Biochemist: How does the starting design sit on its target? It is a 124-residue nanobody against holo-[acyl-carrier-protein] synthase from Nitrospirota.

Target: MVLHQGIDIVNIPKFTEFCVRHAAAMDDIFTANEIASSKEYRRSADRLAGRFAAKEACLKALGIGFTGSSAFGVLKQVEIKNKPSGKPEITLHGFVMSVCKRKNINGFNVSISHSGDYAVSMVTLTEE

Starting nanobody: QVQLVESGGGLVQPGGSLRLSCAASGFTEKNYVSGWFRQDPGKEREFVAALVTVGDLAAYADSVKGRFTISRDNAKNTLYLQMNNPKPEDTAVYYCARRSYYGDSNSPKSYAYWGQGTQVTVSS

Structure prediction before any mutation:
Amino acid sequence: MVLHQGIDIVNIPKFTEFCVRHAAAMDDIFTANEIASSKEYRRSADRLAGRFAAKEACLKALGIGFTGSSAFGVLKQVEIKNKPSGKPEITLHGFVMSVCKRKNINGFNVSISHSGDYAVSMVTLTEE
Amino acid sequence: QVQLVESGGGLVQPGGSLRLSCAASGFTEKNYVSGWFRQDPGKEREFVAALVTVGDLAAYADSVKGRFTISRDNAKNTLYLQMNNPKPEDTAVYYCARRSYYGDSNSPKSYAYWGQGTQVTVSS
Repeated sequence: MVLHQGIDIVNIPKFTEFCVRHAAAMDDIFTANEIASSKEYRRSADRLAGRFAAKEACLKALGIGFTGSSAFGVLKQVEIKNKPSGKPEITLHGFVMSVCKRKNINGFNVSISHSGDYAVSMVTLTEE
Repeated sequence: QVQLVESGGGLVQPGGSLRLSCAASGFTEKNYVSGWFRQDPGKEREFVAALVTVGDLAAYADSVKGRFTISRDNAKNTLYLQMNNPKPEDTAVYYCARRSYYGDSNSPKSYAYWGQGTQVTVSS
């Protein structure tokens, strides 16, 4: 069993300024479900920044998406949902899902934490 | 026909407060960016604040962070700029503007719709 790990930290105000400045990028980064469910959260900026950190951490764990504007579309393929308990979980789509299947990656674990102006996420992927 | 109308400008003392309103009518889009800009005579319009309806995210120019707050009341189709602790440097004509998601929210050229402006004067 091989573990693949990725970590990412996001400055929430800076991420928020980017999203406001370049609002079209939000549709490239987030699914409709991610945006809608974040509106239900009291601090939507925190939730969106945490999900962005999780998407980045997941791609880092896979060794994907280190460059280019097409990286936004790949980020959308890593969808972050929350269980009723509040625990985040990952659903993969498209190219990202294909990479995981080819590498026999069957386990997807994500954690997201917020402190001050930062969101951080760690993703652990399990290869069998 | 779409229209943006600012109100609430006037004279305010340093350290006081003032709230600007921008009533929107005729718009049908639910996903848009709204912004506040200001202009001194003979200068280009300067970004003050923007709000994107997706997630109600807001961003501010460095010069107004912590003092000004952009907000909206969707039921009234009204955008607000709460101006707390204004300084003489904040004296300007304030404009509200609206655009689709494409472009740069900090750039006046990206906005398709503009109000006529409201004067804010901060006494020295």

Structural biologist: All structures and binding effects here are computed, with no experimental test. Numbering runs sequentially along each chain, not by an antibody scheme.

The nanobody covers a mostly helical patch. In CDR2, Val52, Val54, Leu57 and Ala59 lie against a largely nonpolar surface that includes target Val20, Ala23, Met26 and Ile35, while Gly55 makes a backbone hydrogen bond to target Ser44. In CDR3, Tyr101 and Tyr102 meet target Ala24, and Asp104, Ser105 and Asn106 gather around target Arg21. Framework Lys65 forms a salt bridge with target Glu17. Each swap is made on, and compared with, the best design so far, which I call the template.

Biochemist: Tell me if Asn106Asp compromises binding.

Structural biologist: Yes, predicted binding is compromised. Asn106 rests against target Arg21, but the aspartate cannot be placed with confidence, so contacts don't explain the loss. A nearby arginine is evidently no guarantee that an acid will help.

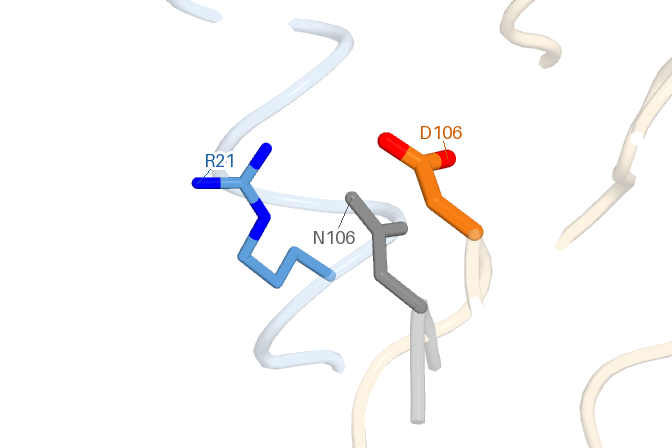
Asn106Asp beside target Arg21, with the old side chain in gray, the new one in orange and the target in blue. Only one of the repeated predictions is pictured each time, with dashes for its possible hydrogen bonds; the text follows the consensus of the predictions, so the two can differ.

Biochemist: Predict the effect of Asn106Leu on complex formation.

Structural biologist: It is predicted to be about unchanged. Leucine leans on target Arg21 as asparagine does, suggesting that the amide is dispensable. Elsewhere, binder Leu57 gains contact with target Cys19, and binder Lys65 loses its salt bridge. The starting design remains the template.

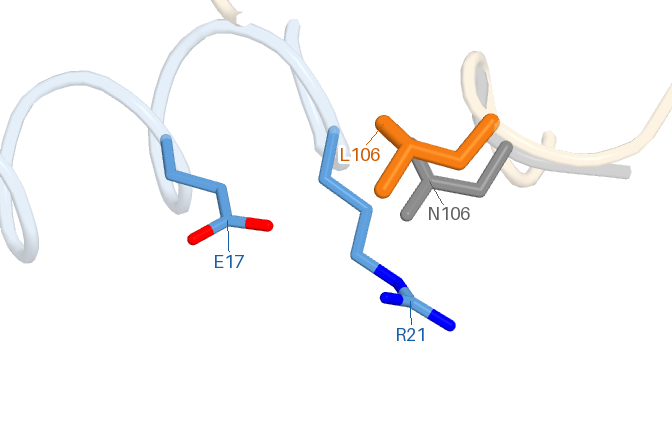
Asn106Leu with target Glu17 and Arg21.

Biochemist: Does Val52Ile improve recognition of the target?

Structural biologist: No, modelled recognition is much the same. Isoleucine adds a carbon at this CDR2 position but meets the same target residues, Val20 and Ala23, while binder Tyr101 loses its backbone hydrogen bond with target Ala24. Valine stays.

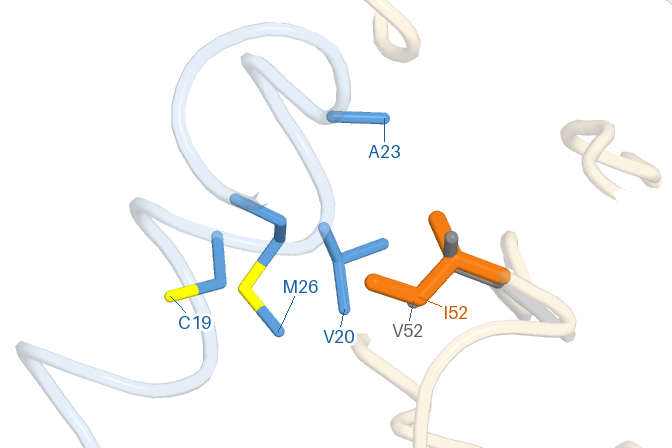
Val52Ile with target Cys19, Val20, Ala23 and Met26.

Biochemist: Would you expect Ser105Phe to loosen the binder's hold?

Structural biologist: Yes, the predicted hold loosens greatly. Ser105 nestles against target Arg21 and hydrogen-bonds to the backbone of both that residue and Val20. Phenylalanine has no reliable modelled position, so I can only infer that a bulky ring without a hydroxyl fits poorly so near the target's main chain.

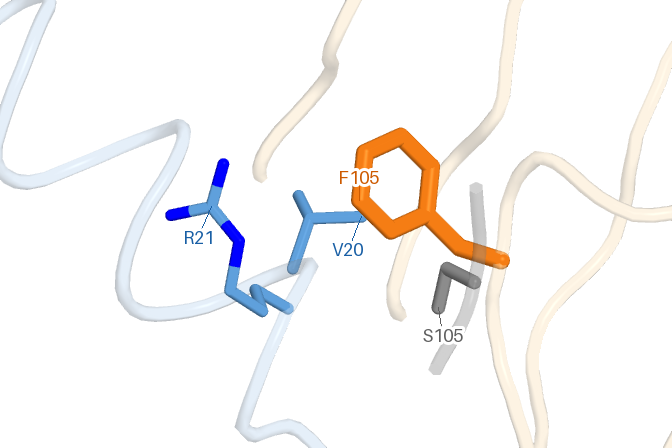
Ser105Phe with target Val20 and Arg21.

Biochemist: Should I worry that Gly55Ala might wreck binding?

Structural biologist: No, it is expected to enhance binding, and this design becomes the template. In place of glycine's backbone bond to target Ser44, alanine only grazes target Met26, Ile35, Lys39, Ser44 and Leu48. Binder Val54 gains a backbone hydrogen bond to target Lys39, although binder Tyr101 loses its own to Ala24. Alanine restricts backbone motion, so it may help by steadying CDR2.

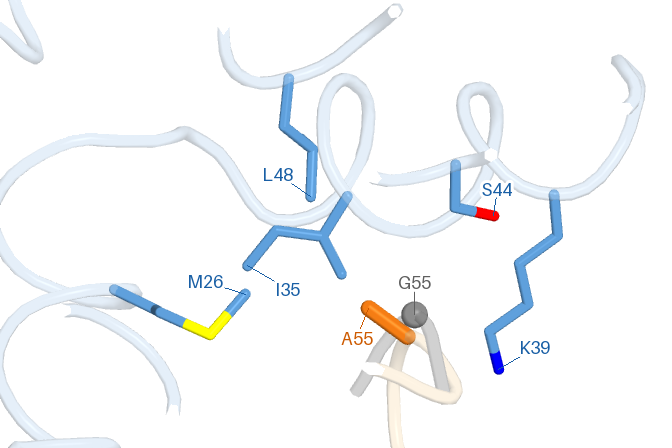
Gly55Ala with target Met26, Ile35, Lys39, Ser44 and Leu48.

Biochemist: Is Tyr102Arg bad news for binding?

Structural biologist: No, the prediction is good news, and Arg102 joins Ala55 in the template. The tyrosine in CDR3 lies against target Ala24, whereas arginine finds no lasting partner on the target. The contacts don't account for this gain.

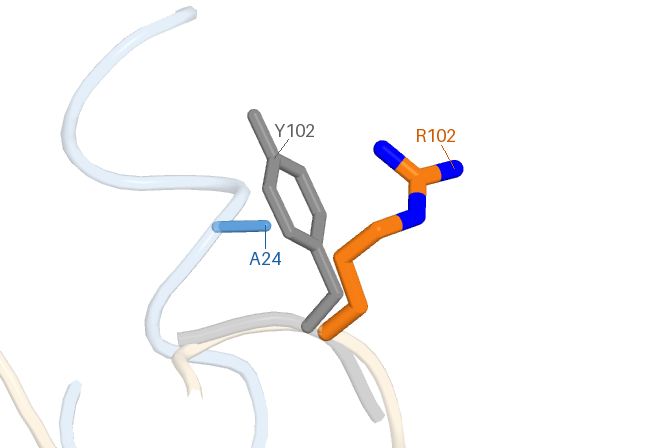
Tyr102Arg with target Ala24.

Biochemist: Tell me whether Asp104Glu weakens binding.

Structural biologist: No, computed binding is intact. Aspartate's packing and salt bridge with target Arg21 give way to a backbone hydrogen bond to target His22. Binder Ser105 and Val52 lose some contacts too, but binder Arg99 gains hydrogen bonds to the backbone of target Val20 and Arg21, and binder Leu57 reaches target Cys19. These changes may offset each other. The template keeps aspartate.

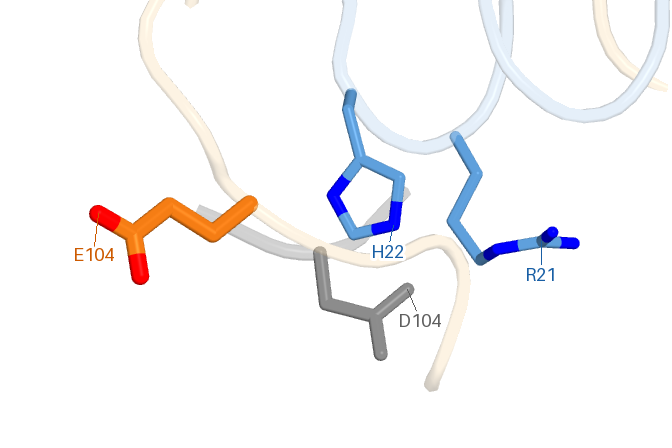
Asp104Glu with target Arg21 and His22.

Biochemist: What do you predict for complex formation with Ala55Gly?

Structural biologist: It is predicted to be disfavoured, so alanine stays. In the current template Ala55 makes the backbone hydrogen bond to target Ser44, and glycine does too. What disappears is the bond from binder Val54 to target Lys39, the one that arrives with alanine. That supports the idea that the methyl group helps shape the loop.

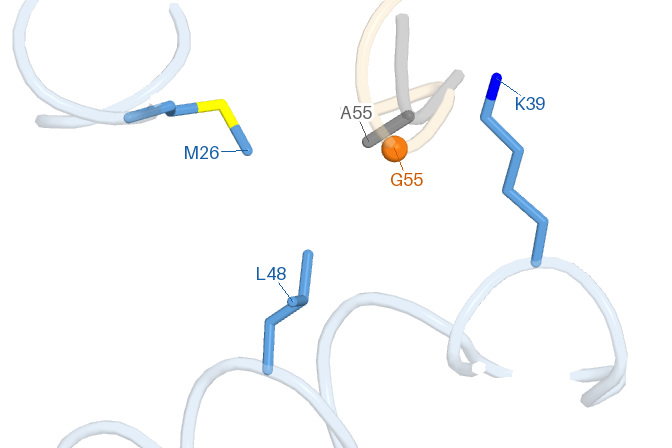
Ala55Gly with target Met26, Lys39 and Leu48.

Biochemist: Does Asn106Phe confer better recognition?

Structural biologist: Yes, predicted recognition improves, and Phe106 enters the template. Asparagine touches only target Arg21, while phenylalanine lies against both Arg21 and Glu17. Charged side chains offer packing surface too, and a flat aromatic ring plausibly suits arginine's carbon chain and planar, positive tip.

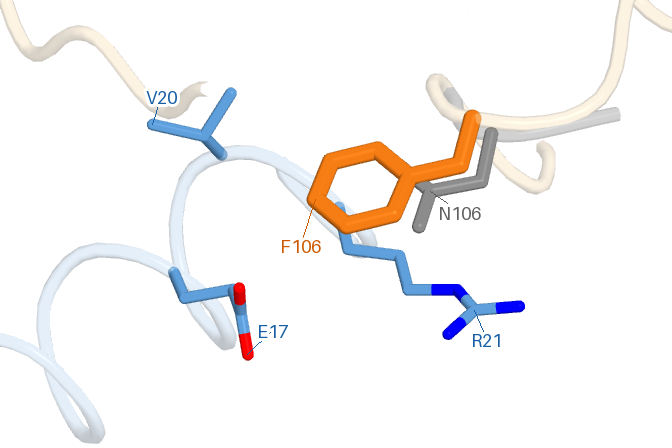
Asn106Phe with target Glu17, Val20 and Arg21.

Biochemist: Would Thr53Ser loosen the hold on the target?

Structural biologist: No, the modelled hold is about the same. Thr53 in CDR2 makes a backbone hydrogen bond to target Lys39, which serine merely brushes, and binder Val54 loses contact with target Met26. Those losses seem tolerable, but nothing is gained, so threonine stays.

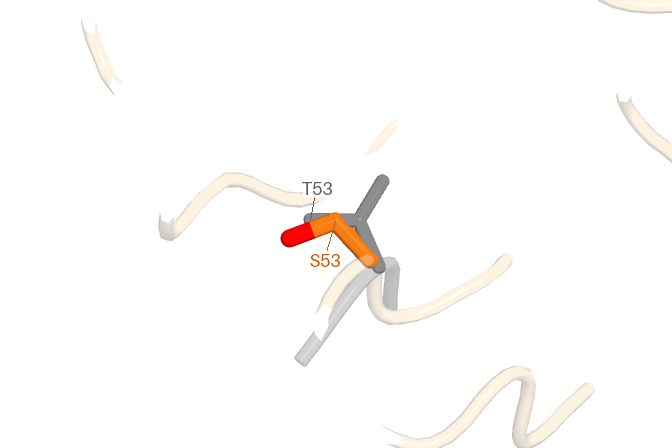
Thr53Ser, with no target residue near enough to be drawn.

Biochemist: Should I be concerned about binding with Phe106Glu?

Structural biologist: Yes, binding is predicted to worsen sharply. Glutamate forms a salt bridge with target Arg21, but gives up the ring's packing there and on Glu17. Binder Ser105 also loses its packing and backbone-to-backbone bond with Arg21, though binder Leu57 picks up target Cys19. Both acids fare badly at 106, perhaps because target Glu17 repels them.

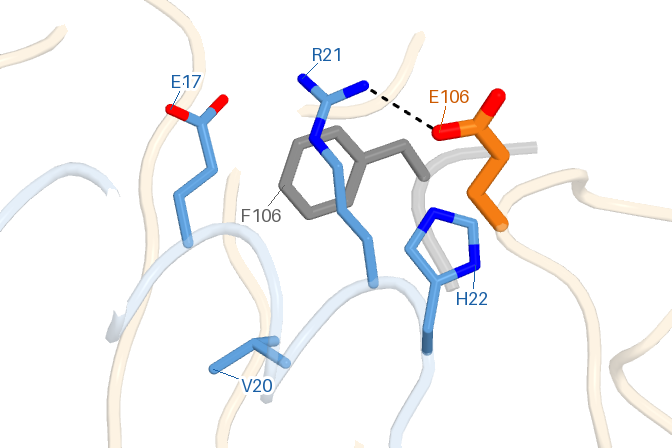
Phe106Glu with target Glu17, Val20, Arg21 and His22.

Biochemist: Is Tyr101His bad news for the binder?

Structural biologist: It is predicted to be neither good nor bad. Tyrosine covers target Ala23 and Ala24. The smaller histidine keeps the Ala23 contact and trades packing on Ala24 for a hydrogen bond between their backbones. Either ring seems to serve, and the template is unchanged.

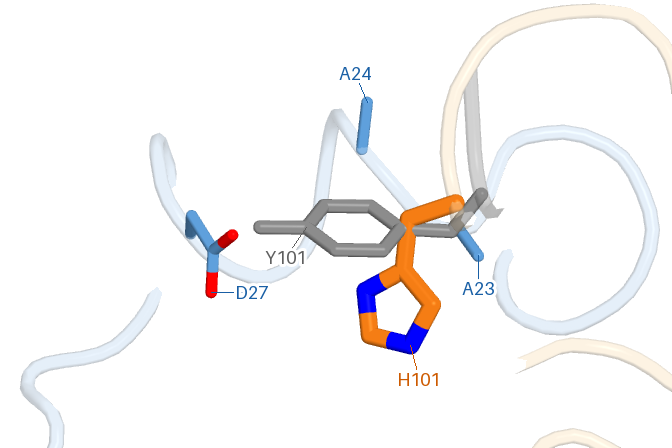
Tyr101His with target Ala23, Ala24 and Asp27.

Biochemist: Tell me if Asp56Trp compromises binding.

Structural biologist: No, predicted binding stays about level. Asp56 in CDR2 hardly reaches target Lys39, whereas tryptophan lies against Lys39 and Tyr41. Binder Ala55 and Leu57 gain contacts with target Met26 and Ser44 respectively, but binder Val52 slips off Ala23 and Val54 off Met26. The large ring appears to redistribute packing without improving it, and it is not carried forward.

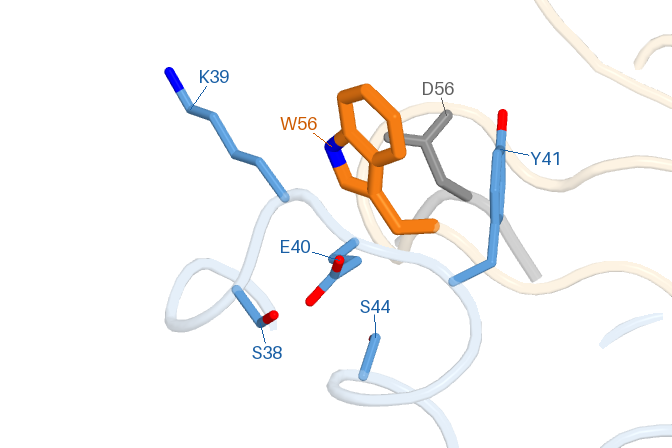
Asp56Trp with target Ser38, Lys39, Glu40, Tyr41 and Ser44.

Biochemist: Predict how Val54Leu affects complex formation.

Structural biologist: It is predicted to make little difference. Both residues sit against target Met26 and Ile35 and make the backbone hydrogen bond to Lys39. This nonpolar patch apparently accepts either size, and the template keeps valine.

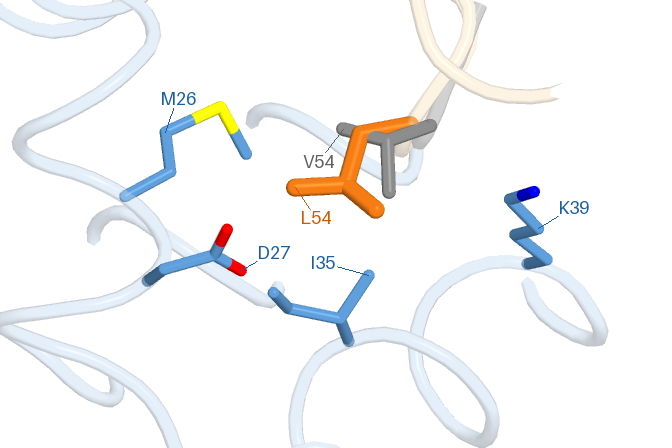
Val54Leu with target Met26, Asp27, Ile35 and Lys39.

Biochemist: Does Asp104Val improve recognition?

Structural biologist: No, computed recognition worsens. Valine cannot form aspartate's salt bridge and only skims target Arg21 and His22. Binder Ser105 loses its hydrogen bond to target Val20, while binder Leu57 gains contact with Cys19. Since glutamate also loses the bridge yet holds level, the position may favour negative charge or polarity more than that particular pairing.

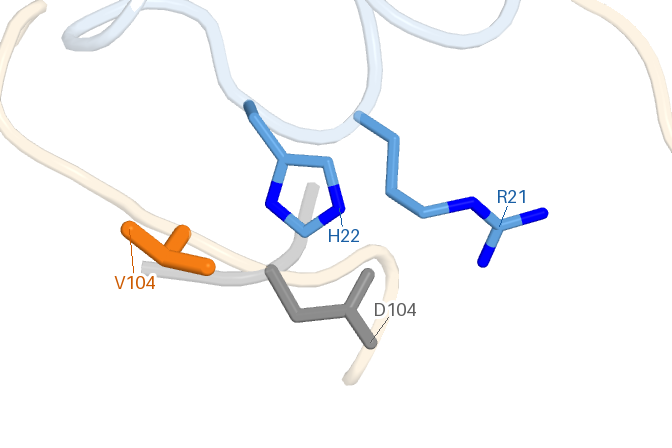
Asp104Val with target Arg21 and His22.

Biochemist: Would you expect Leu57Ser to loosen the binder's grip?

Structural biologist: Yes, the predicted grip is far looser. Leu57 in CDR2 fits among target Thr16, Met26 and Ala45, while serine makes only glancing contact with Thr16 and Val20. A short, polar side chain probably leaves this hydrophobic space unfilled.

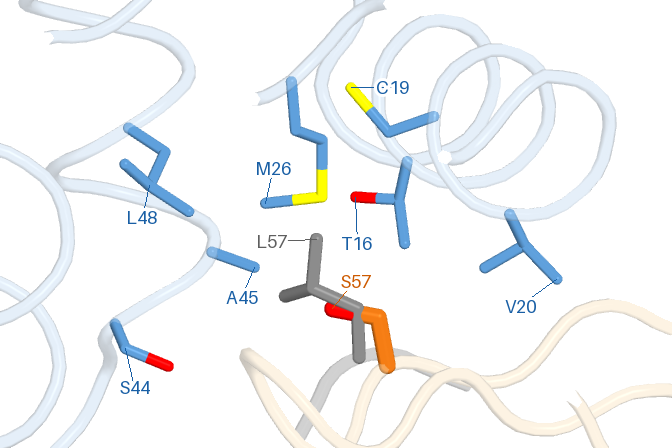
Leu57Ser with target Thr16, Cys19, Val20, Met26, Ser44, Ala45 and Leu48.

Biochemist: Should I worry that Phe106Leu might harm binding?

Structural biologist: Yes, binding is predicted to worsen. Leucine still touches target Arg21 but no longer Glu17, and binder Leu57 gains contact with target Cys19. This agrees with leucine merely matching asparagine earlier, and suggests that hydrophobicity alone doesn't reproduce the ring's benefit.

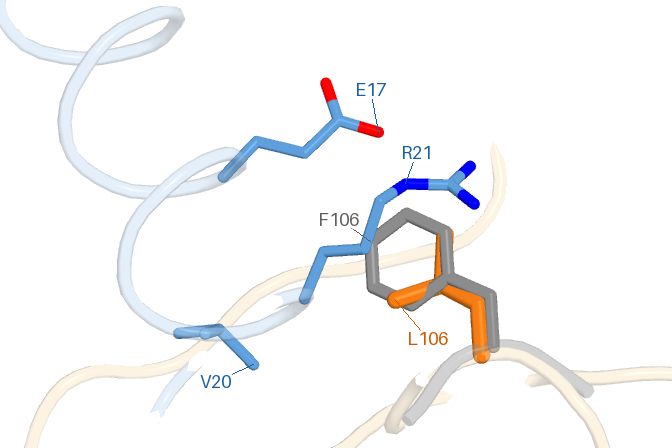
Phe106Leu with target Glu17, Val20 and Arg21.

Biochemist: Is Phe106Tyr bad news for binding?

Structural biologist: No, it is neither good nor bad in the prediction, so phenylalanine stays. Tyrosine rests on target Arg21 and, like leucine, lacks the Glu17 contact, yet it keeps pace with phenylalanine. I infer that an aromatic ring against Arg21 matters more than touching Glu17.

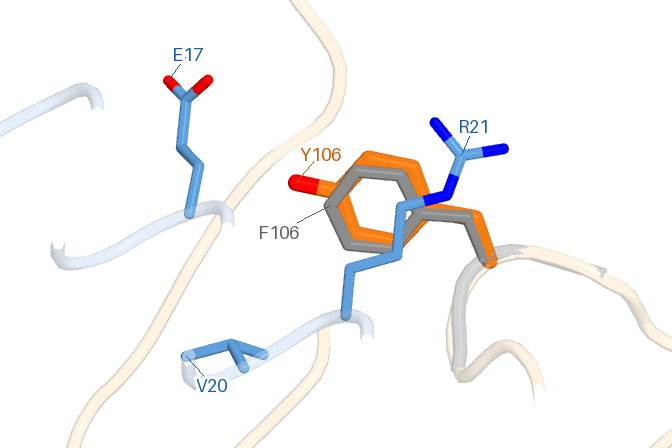
Phe106Tyr with target Glu17, Val20 and Arg21.

Biochemist: Which design is best overall?

Structural biologist: The one carrying Gly55Ala/Tyr102Arg/Asn106Phe. Its predicted binding is far better than the starting design's, though confidence in the modelled interface is only moderate.

Final nanobody: QVQLVESGGGLVQPGGSLRLSCAASGFTEKNYVSGWFRQDPGKEREFVAALVTVADLAAYADSVKGRFTISRDNAKNTLYLQMNNPKPEDTAVYYCARRSYRGDSFSPKSYAYWGQGTQVTVSS

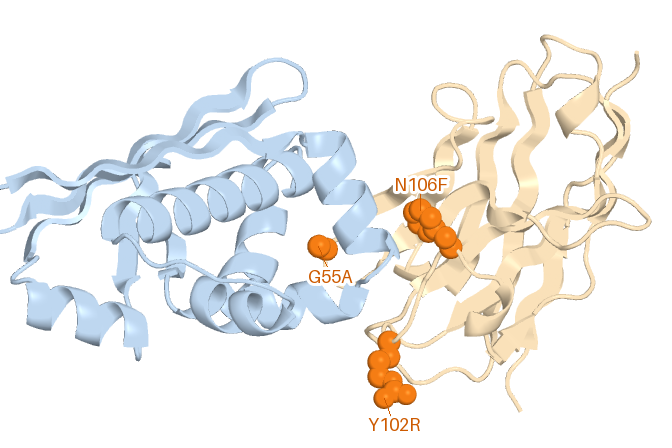
The whole final complex, with the target in pale blue, the binder in pale orange and the side chains changed by Gly55Ala/Tyr102Arg/Asn106Phe as orange spheres.

Biochemist: So what does this target want from a binder?

Structural biologist: The predictions favour two anchoring regions. One is hydrophobic packing from CDR2, notably Leu57 against target Thr16, Met26 and Ala45. Valine suffices at binder positions 52 and 54, where slightly larger aliphatic side chains add nothing. Alanine is preferred to glycine at 55, probably because it steadies the backbone that bonds to target Lys39.

The other is CDR3 around target Arg21. There the predictions favour an acid at binder position 104, a small hydrogen-bonding serine at 105 and an aromatic ring, phenylalanine or tyrosine, at 106. Nearby, 101 accepts tyrosine or histidine, and arginine outperforms tyrosine at 102 for reasons the contacts leave open.

The largest predicted losses come from serine at 57, phenylalanine at 105 and glutamate at 106, and aspartate at 106 and valine at 104 are also best avoided. A new contact, even a salt bridge, need not help if it comes at the cost of existing packing and backbone hydrogen bonds.